Target, an RWD domain-containing protein from Mesangiospermae (possibly a single domain of it): MIDYAQEQEMEIEALQAILMDEFEEIDASDSGLNTSNRCFQITISPQEEDDEETSKVLLALVFAHTEKYPDEPPLLHVKSLKGISLEHLQALKQKLEEEASENLGMAMIYTLISSAKEWLDETFRQVVVEEVVETTKDDVR

Starting design, a 93-residue minibinder: SLNLTEEEKEEIEQLLYQLVEILREVEENGEVTEEQKEEVKELMEEVIEKIDDWDIRKYLNRVDNILMNSDDYEEIVRYIRIFIYFTMVMLYQ

Backbone model:
Amino acid sequence: MIDYAQEQEMEIEALQAILMDEFEEIDASDSGLNTSNRCFQITISPQEEDDEETSKVLLALVFAHTEKYPDEPPLLHVKSLKGISLEHLQALKQKLEEEASENLGMAMIYTLISSAKEWLDETFRQVVVEEVVETTKDDVR
Amino acid sequence: SLNLTEEEKEEIEQLLYQLVEILREVEENGEVTEEQKEEVKELMEEVIEKIDDWDIRKYLNRVDNILMNSDDYEEIVRYIRIFIYFTMVMLYQ
């Protein structure tokens, strides 16, 4: 039988070790979550090589474990640190909540982080293609 | 992104199994040999080649530093266990 608290602590330890400065524990009062549980924030940019100063967008993903996580979804909150509209935040939160429900039974926070990063990359990808598209429009085989 | 075939997942699982066996030997003996440190490094590098993840690559650099500079086998085991745990989470997402 899996001890929920032990599973949750292992995940926190692993996230801290892997993500370092992008992962931090925050006060529940700053979390945007209505919980007495420990709350954490992950800073996410769209490209793996970007840092905070060079990125045009920056996301904070906030989570807290629930009592029976990972058999229940975590509590999630998303907020813009830089350049993300409320409409985009709402879309991302809905996507992440759907994905949390699809990943029950196993630790899922890194999966959600990865999904958010990929979504940011796709959603905020710089458009370089318009000049190339006009050129390829003339080069139809 | 983790778009792995079943064959690739099985290959990674075999590498992780070998890491687990080394950890058992280290814990049983209460020490880690230089030979075991080299074997761990090689196995982790093979896993990283199959998983394209920036955070794991940065973590492997820290593991390399611990393997080079520490004789505390419990610390070494902890770092390797985190690597195994995280890799398993990624395989089954």
């Amino acid at each position: 039988m899996i001890d929920y608290a032990q599973e949750q602590e292992m995940e926190i330890e692993a996230l801290q070790a892997i993500l370092m400065d992008e992962f931090e524990e925050i006060d529940a009062s700053d979390s945007g979550l209505n919980t007495s549980n420990r709350c954490f924030q992950i800073t996410i940019s769209p490209q793996e090589e970007d840092d905070e100063e060079t990125s045009k967008v920056l996301l904070a993903l906030v989570f807290a474990h629930t009592e029976k996580y990972p058999d229940e979804p975590p509590l999630l909150h998303v907020k813009s640190l830089k350049g993300i509209s409320l409409e985009h935040l709402q879309a991302l939160k809905q996507k992440l909540e759907e994905e949390a429900s699809e990943n029950l039974g196993m630790a899922m926070i890194y999966t959600l982080i990865s999904s958010a990063k990929e979504w940011l990359d796709e959603t905020f990808r710089q458009v370089v293609v318009e000049e190339v598209v006009e050129t390829t429009k003339d080069d139809v085989r | 992104s983790l778009n792995l075939t079943e064959e690739e997942k099985e290959e990674i699982e075999q590498l992780l199994y070998q890491l687990v066996e080394i950890l058992r030997e280290v814990e049983e003996n209460g020490e880690v040999t230089e030979e075991q440190k080299e074997e761990v490094k090689e196995l982790m590098e093979e896993v990283i080649e199959k998983i394209d993840d920036w955070d794991i690559r940065k973590y492997l650099n820290r593991v390399d530093n611990i393997l080079m500079n520490s004789d505390d086998y419990e610390e070494i085991v902890r770092y390797i266990r985190i690597f195994i745990y995280f890799t398993m989470v990624m395989l089954y997402q």

The site was mainly helical. It combined nonpolar target residues (M10, A14, A17, I18, L19) with E11, E13, Y110 and T111, while target loops supplied M20, M106 and A107. The binder faced it with helix 3 (including D55, Y59 and R62) and helix 4 (including R78, I82, Y85, F86 and M90). All structures and shifts in binding described here were computed predictions, not experimental observations. Each trial modified the incumbent, the best design up to that point, and was compared with it.

Trial 1 made I56V and I66L in helix 3, and the modelled interface improved. Neither isoleucine had held a steady contact, whereas L66 rested against target A17 and V56 grazed target Y110. Binder Y59 gained target L19 and Y110, and binder R62 formed a hydrogen bond to the backbone of target I18. Binder D53 and W54 lost hydrogen bonds, and D55 left target I18. Leucine's shape may suit the small alanine, although neither change was tested alone. Both were carried forward.

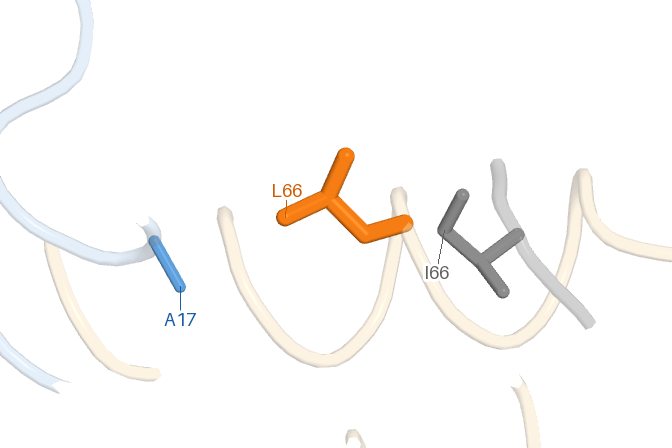
I66L beside target A17, with the old binder laid onto the new pose (old side chain gray, new one orange, target residues blue). Only one of the repeated predictions is pictured each time, with dashes for its possible hydrogen bonds; some don't hold up in repeat predictions, and the text doesn't count them.

Trial 2 combined K58V and V63Y in helix 3 and was expected to give a much weaker binder. K58 had made no lasting contact, and V63 had only brushed target A17 and I18. The variant could not be placed reliably on the target. A tyrosine ring may have been too bulky for the space valine occupied.

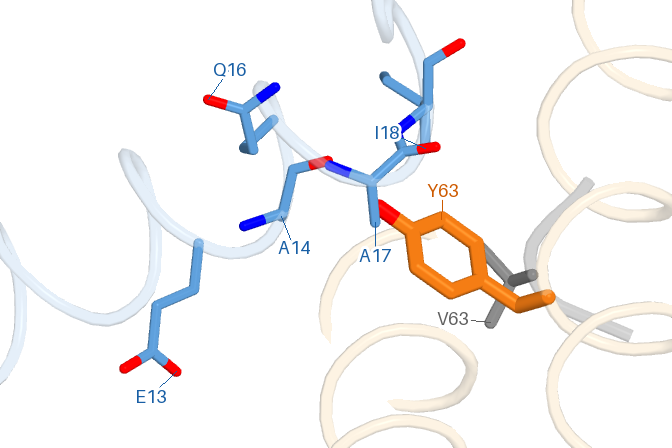
V63Y near target A14, A17 and I18, with the variant laid onto the earlier pose.

With D55E, R78V and M90F in trial 3, the modelled interface deteriorated. In helix 3, the longer E55 turned a marginal contact with target K117 into a salt bridge. In helix 4, V78 skimmed target E13 as arginine had, and F90 stayed against target Y110. The contacts, which showed mostly gains, did not explain the result.

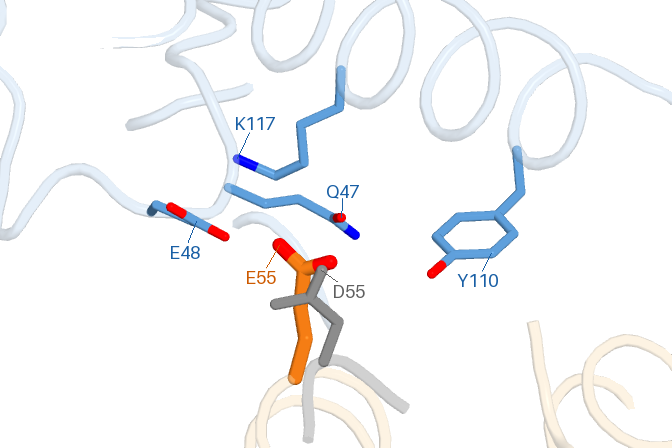
D55E with target Q47, E48, Y110 and K117.

The single change Y85F in trial 4 improved the modelled interface. The ring, on helix 4, kept its contacts with target M10, E11 and A14 and added A107. Because only a hydroxyl was removed, this part of the target probably favored a wholly nonpolar ring, which avoids the cost of burying a polar group. The variant became the incumbent.

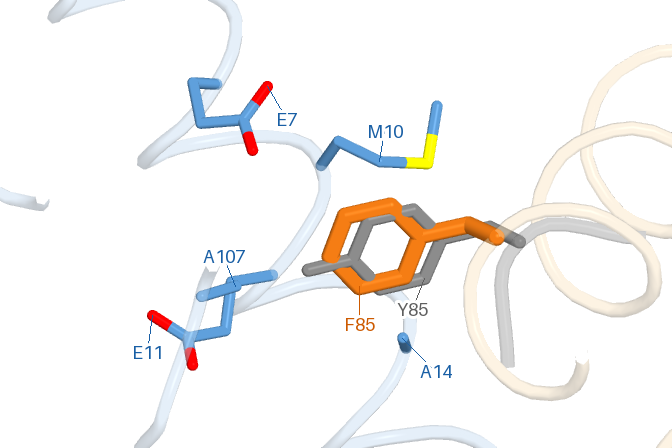
Y85F among target M10, E11, A14 and A107.

In trial 5, R78H, I82A and F85Y caused the modelled interface to deteriorate sharply. In the incumbent, R78 formed a salt bridge with target E13, and I82 lay over target E13, A14 and A17. No dependable pose emerged for the variant. Besides undoing the preceding gain, the changes presumably weakened the ion pair and removed nonpolar bulk from helix 4.

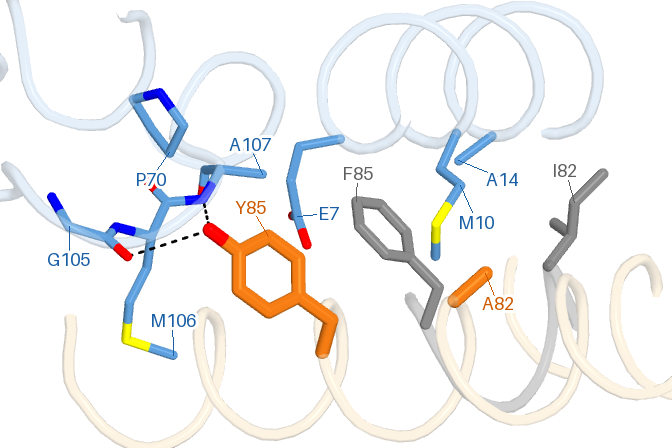
F85Y and I82A with target M10, A14, M106 and A107.

Trial 6 introduced L66F, M90L and Q93M, giving what was expected to be a weaker binder. F66 lost leucine's contact with target A17, while L90 remained on target Y110. At the binder's C terminus, M93 traded a hydrogen bond to target T111 for packing against Y110 and T111. Binder Y59 and R62 also gave up their gains from trial 1, as D53 and D55 bonded to target Y110, suggesting that helix 3 had settled differently.

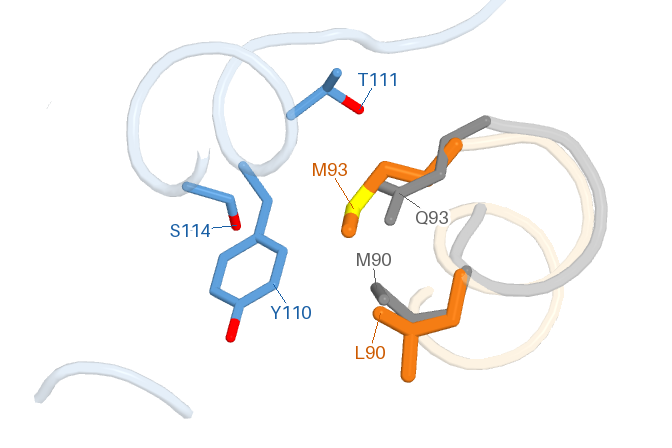
Q93M and M90L beside target Y110, T111 and S114.

V89A alone, in trial 7, made the modelled interface deteriorate. This helix 4 valine had lightly touched target M106 and A107, and alanine held neither contact. Even slight nonpolar coverage of that target loop appeared to be useful.

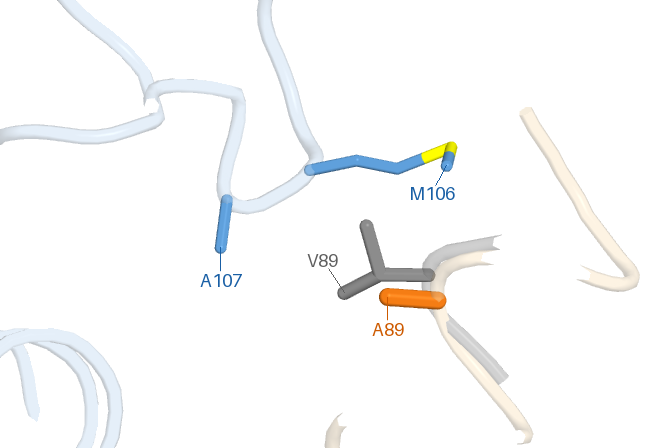
V89A opposite target M106 and A107.

Trial 8 paired Y59W with M88Q, and a far weaker binder was expected. W59 retained target I18 and Y110 but lost L19, while Q88 in helix 4 grazed target M106 as methionine had. The larger ring may have fitted poorly, or the amide may have been unsuited to a nonpolar neighbor, but the small contact differences hardly accounted for so large a decline.

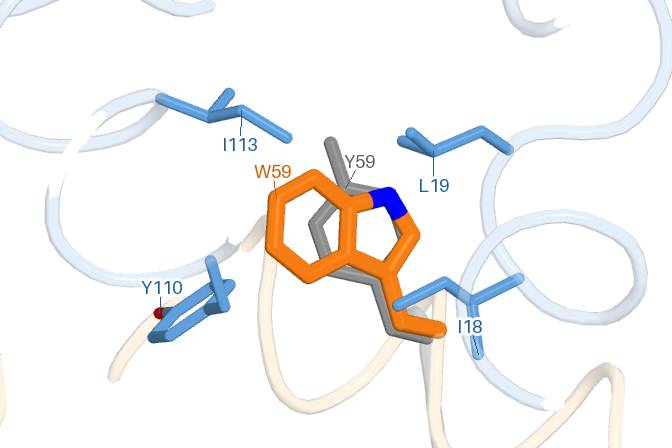
Y59W among target I18, L19, Y110 and I113.

After R62K and M90Y in trial 9, the modelled interface deteriorated severely. R62 had bonded to the backbone of target I18 and lain along I18 and M20, while M90 had met target Y110. The variant's placement was uncertain. Lysine keeps the charge but lacks arginine's flat, hydrogen-bonding guanidinium group, and tyrosine is bulkier and stiffer than methionine. Either difference could have mattered.

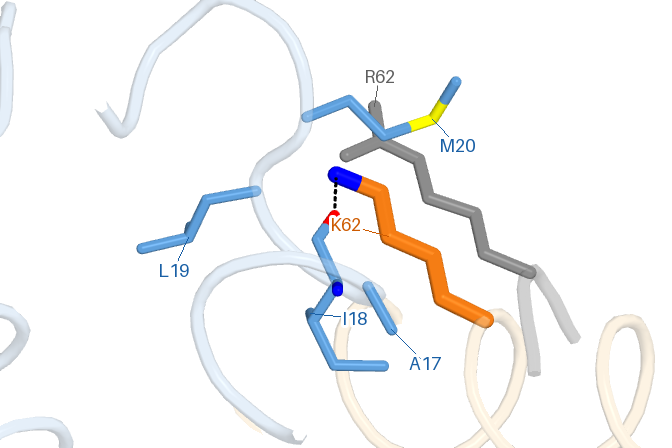
R62K beside target A17, I18, L19 and M20.

The trial 10 variant, carrying Y59K, L66M and F85V, was expected to be a much weaker binder. It lacked the ring that had met target I18, L19 and Y110 and the ring that had met target M10, E11, A14 and A107, and its residue facing target A17 was more flexible. No credible complex resulted, plausibly because both helices lost aromatic packing at once.

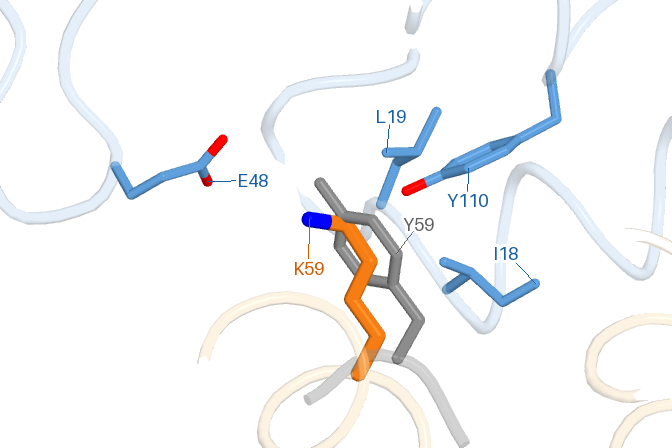
Y59K with target I18, L19, E48 and Y110.

Trial 11 changed helix 4 through R78K, F85E and Y92W, and the modelled interface deteriorated greatly. R78 had paired with target E13, F85 had covered the patch around target A14, and Y92 had leaned on target M106. The new contacts could not be assigned with confidence. A carboxylate on a largely nonpolar patch beside target E11 was a likely liability, though it was not tested separately.

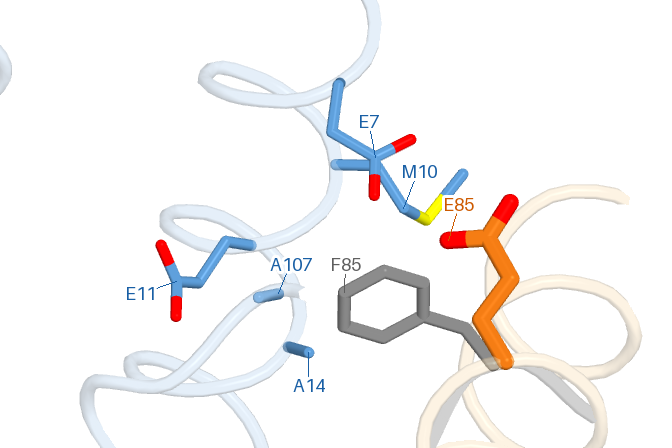
F85E near target M10, E11, A14 and A107, with the variant laid onto the earlier pose.

In trial 12, I82N by itself was expected to produce a far weaker binder. Isoleucine had covered target E13, A14 and A17, and with asparagine the binder found no well-defined position. Alanine methyl groups offer an amide no hydrogen-bonding partner, which suggested that this position needed a nonpolar side chain.

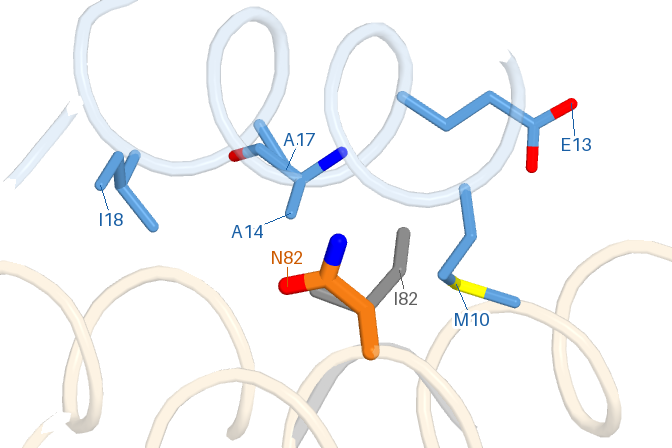
I82N near target E13, A14 and A17, with the variant laid onto the earlier pose.

D53E, D55L and I82V came together in trial 13, where the modelled interface deteriorated markedly. Binder D53, in the loop before helix 3, had no persistent contact, D55 had a hydrogen bond to target Q47, and I82 sat on target E13, A14 and A17. The variant's pose was too uncertain to interpret. Losing the polar group at position 55 was one possible cause, but the three effects could not be separated.

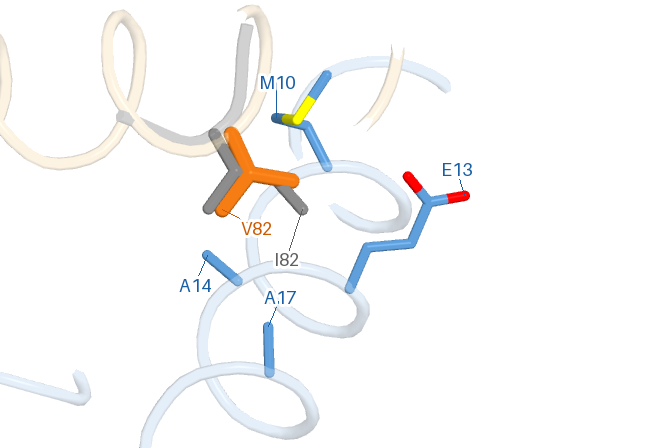
I82V with target M10, E13, A14 and A17.

From R62E and I82L in trial 14, a much weaker binder was expected. Glutamate could not donate arginine's hydrogen bond to the backbone of target I18, and it brought negative charge toward an acidic target. Leucine, meanwhile, altered the shape presented to target A14 and A17. These explanations remained tentative because no trustworthy pose was obtained.

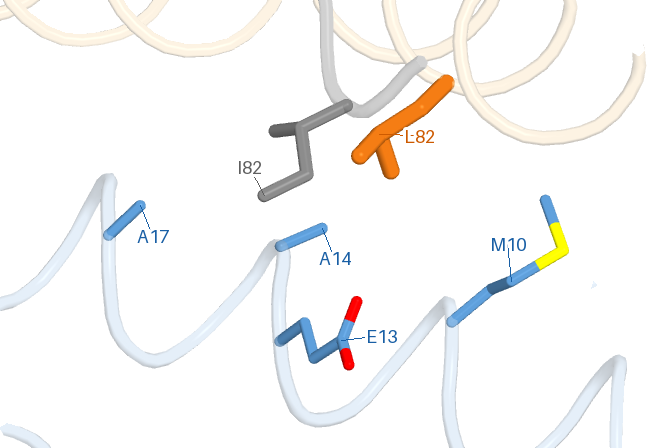
I82L with target M10, E13, A14 and A17.

Trial 15 applied Y59R, L66I and R78Q, and the modelled interface deteriorated steeply. R59 formed a salt bridge with target E22 and hydrogen bonds to target Y110 and the I18 backbone, but no longer reached L19. I66 lost target A17, which binder Y79 picked up. Q78 replaced the salt bridge to target E13 with a hydrogen bond, and binder I82 lost contact with that glutamate. The added polar bonds apparently did not repay the lost packing and the original ion pair.

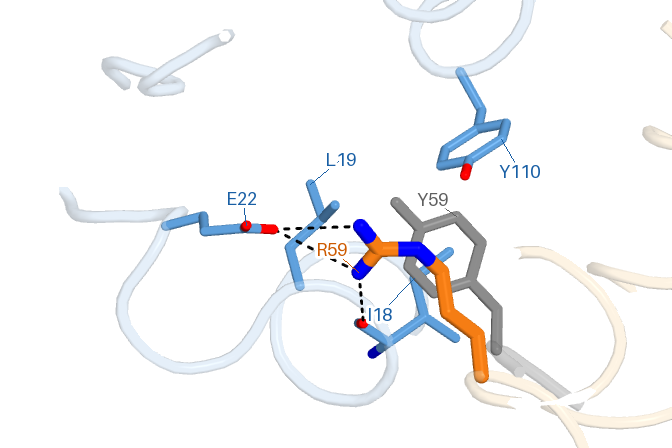
Y59R among target I18, L19, E22 and Y110.

With Y59I and Q93S, the trial 16 design was expected to be a weaker binder. I59 held target I18 and Y110 but not L19, and the short S93 only approached target T111, without glutamine's hydrogen bond. Elsewhere, binder V89 gained target M106, and binder I82 lost target A17. Reduced reach at either changed position could explain the decline.

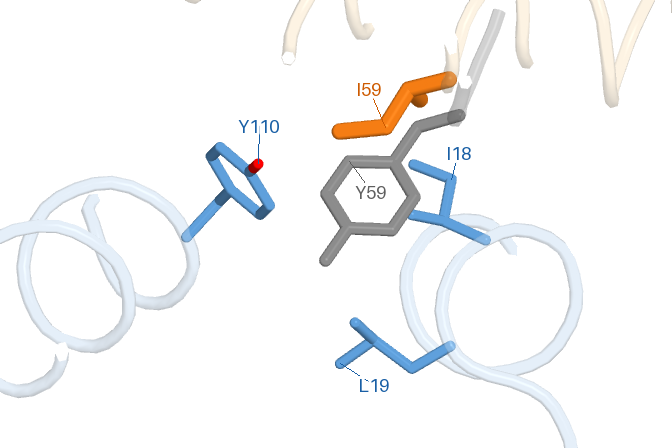
Y59I beside target I18, L19 and Y110.

Trial 17 combined W54Y, I82V and M90L, and the modelled interface improved. Position 54 in helix 3 had no stable contact before or after. V82 kept target E13 and A14 while releasing A17, and L90 took methionine's place on target Y110. These contacts did not reveal the source of the gain. I82V and M90L had each appeared in an unfavorable combination, showing that a group's outcome need not apply to each member. All three changes entered the incumbent.

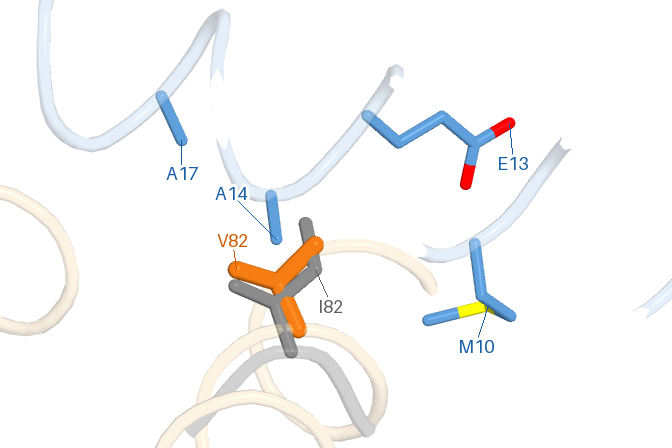
I82V facing target M10, E13, A14 and A17.

In trial 18, R24N and D55L led to a large deterioration of the modelled interface. Position 24 in helix 1 engaged the target in neither form. D55 had grazed target Y110 and K117, whereas L55 pressed against I18 and Y110. Binder D53 and V56 gained contacts, but Y59 lost target L19 and Y110, and the hydrogen bond from R62 moved from the backbone of target I18 to that of A17. Leucine may have competed with Y59 for the same surface.

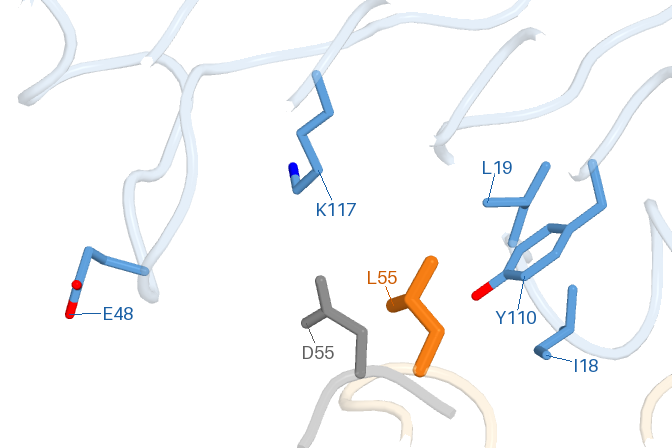
D55L with target I18, L19, Y110 and K117.

Trial 19 made E11G in the binder's helix 1 and left the modelled interface essentially unchanged. Neither glutamate nor glycine made a sustained target contact, consistent with a position outside the interface. The incumbent was retained.

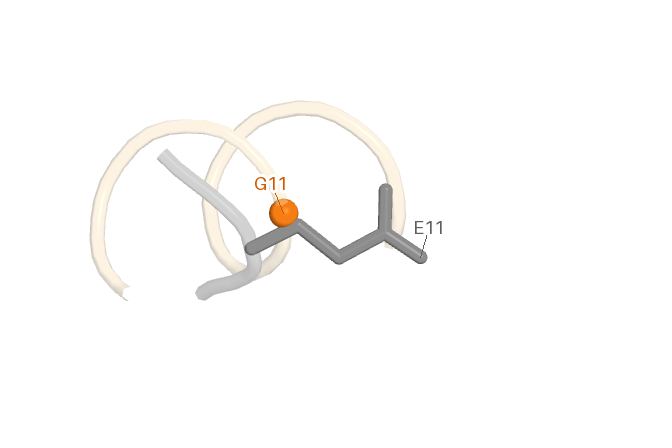
Binder change E11G, with no target residue close enough to be drawn.

The best design overall came from trial 17. It carried W54Y, I56V, I66L, I82V, Y85F and M90L, had a confidently predicted interface, and was expected to be a much stronger binder than the starting design.

Final sequence: SLNLTEEEKEEIEQLLYQLVEILREVEENGEVTEEQKEEVKELMEEVIEKIDDYDVRKYLNRVDNLLMNSDDYEEIVRYIRVFIFFTMVLLYQ

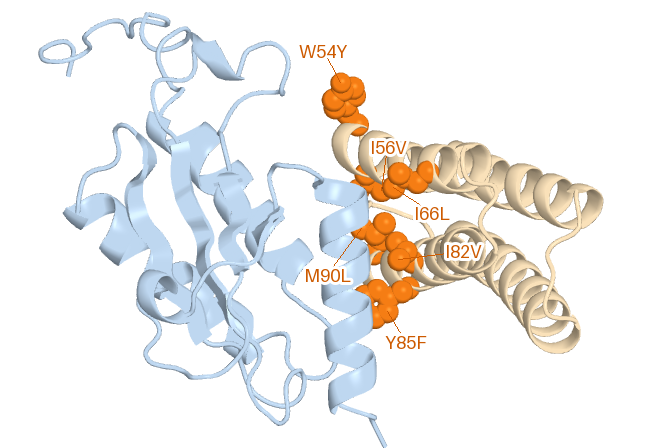
The final complex, with the target pale blue, the binder pale orange and side chains that differ from the start as orange spheres.

For this target, the predictions favored a closely fitted nonpolar face edged by polar contacts. On binder helix 4, the clearest preferences were phenylalanine at 85, against target M10, E11, A14 and A107, and valine or isoleucine at 82, over target E13 and A14. Valine was also preferred to alanine at 89. Binder F86 and L90 covered target Y110, while binder R78, R81, Y92 and Q93 met target E13, M10, M106 and T111, respectively. On helix 3, the favored arrangement had tyrosine at 59 spanning target I18, L19 and Y110, arginine at 62 bonding to the target I18 backbone, and leucine at 66 on target A17, although that evidence came from combined changes.

The predictions argued against asparagine at binder position 82 and a ring hydroxyl at 85. With less certainty about the individual changes, they also disfavored a charged or small residue at 85, leucine at 55, aromatic rings at 63, 66 or 90, and the tested replacements of Y59, R62, R78 and Q93. New salt bridges or hydrogen bonds did not by themselves signal a better modelled interface, and every variant in which position 59 lost its contact with target L19 was expected to be a weaker binder.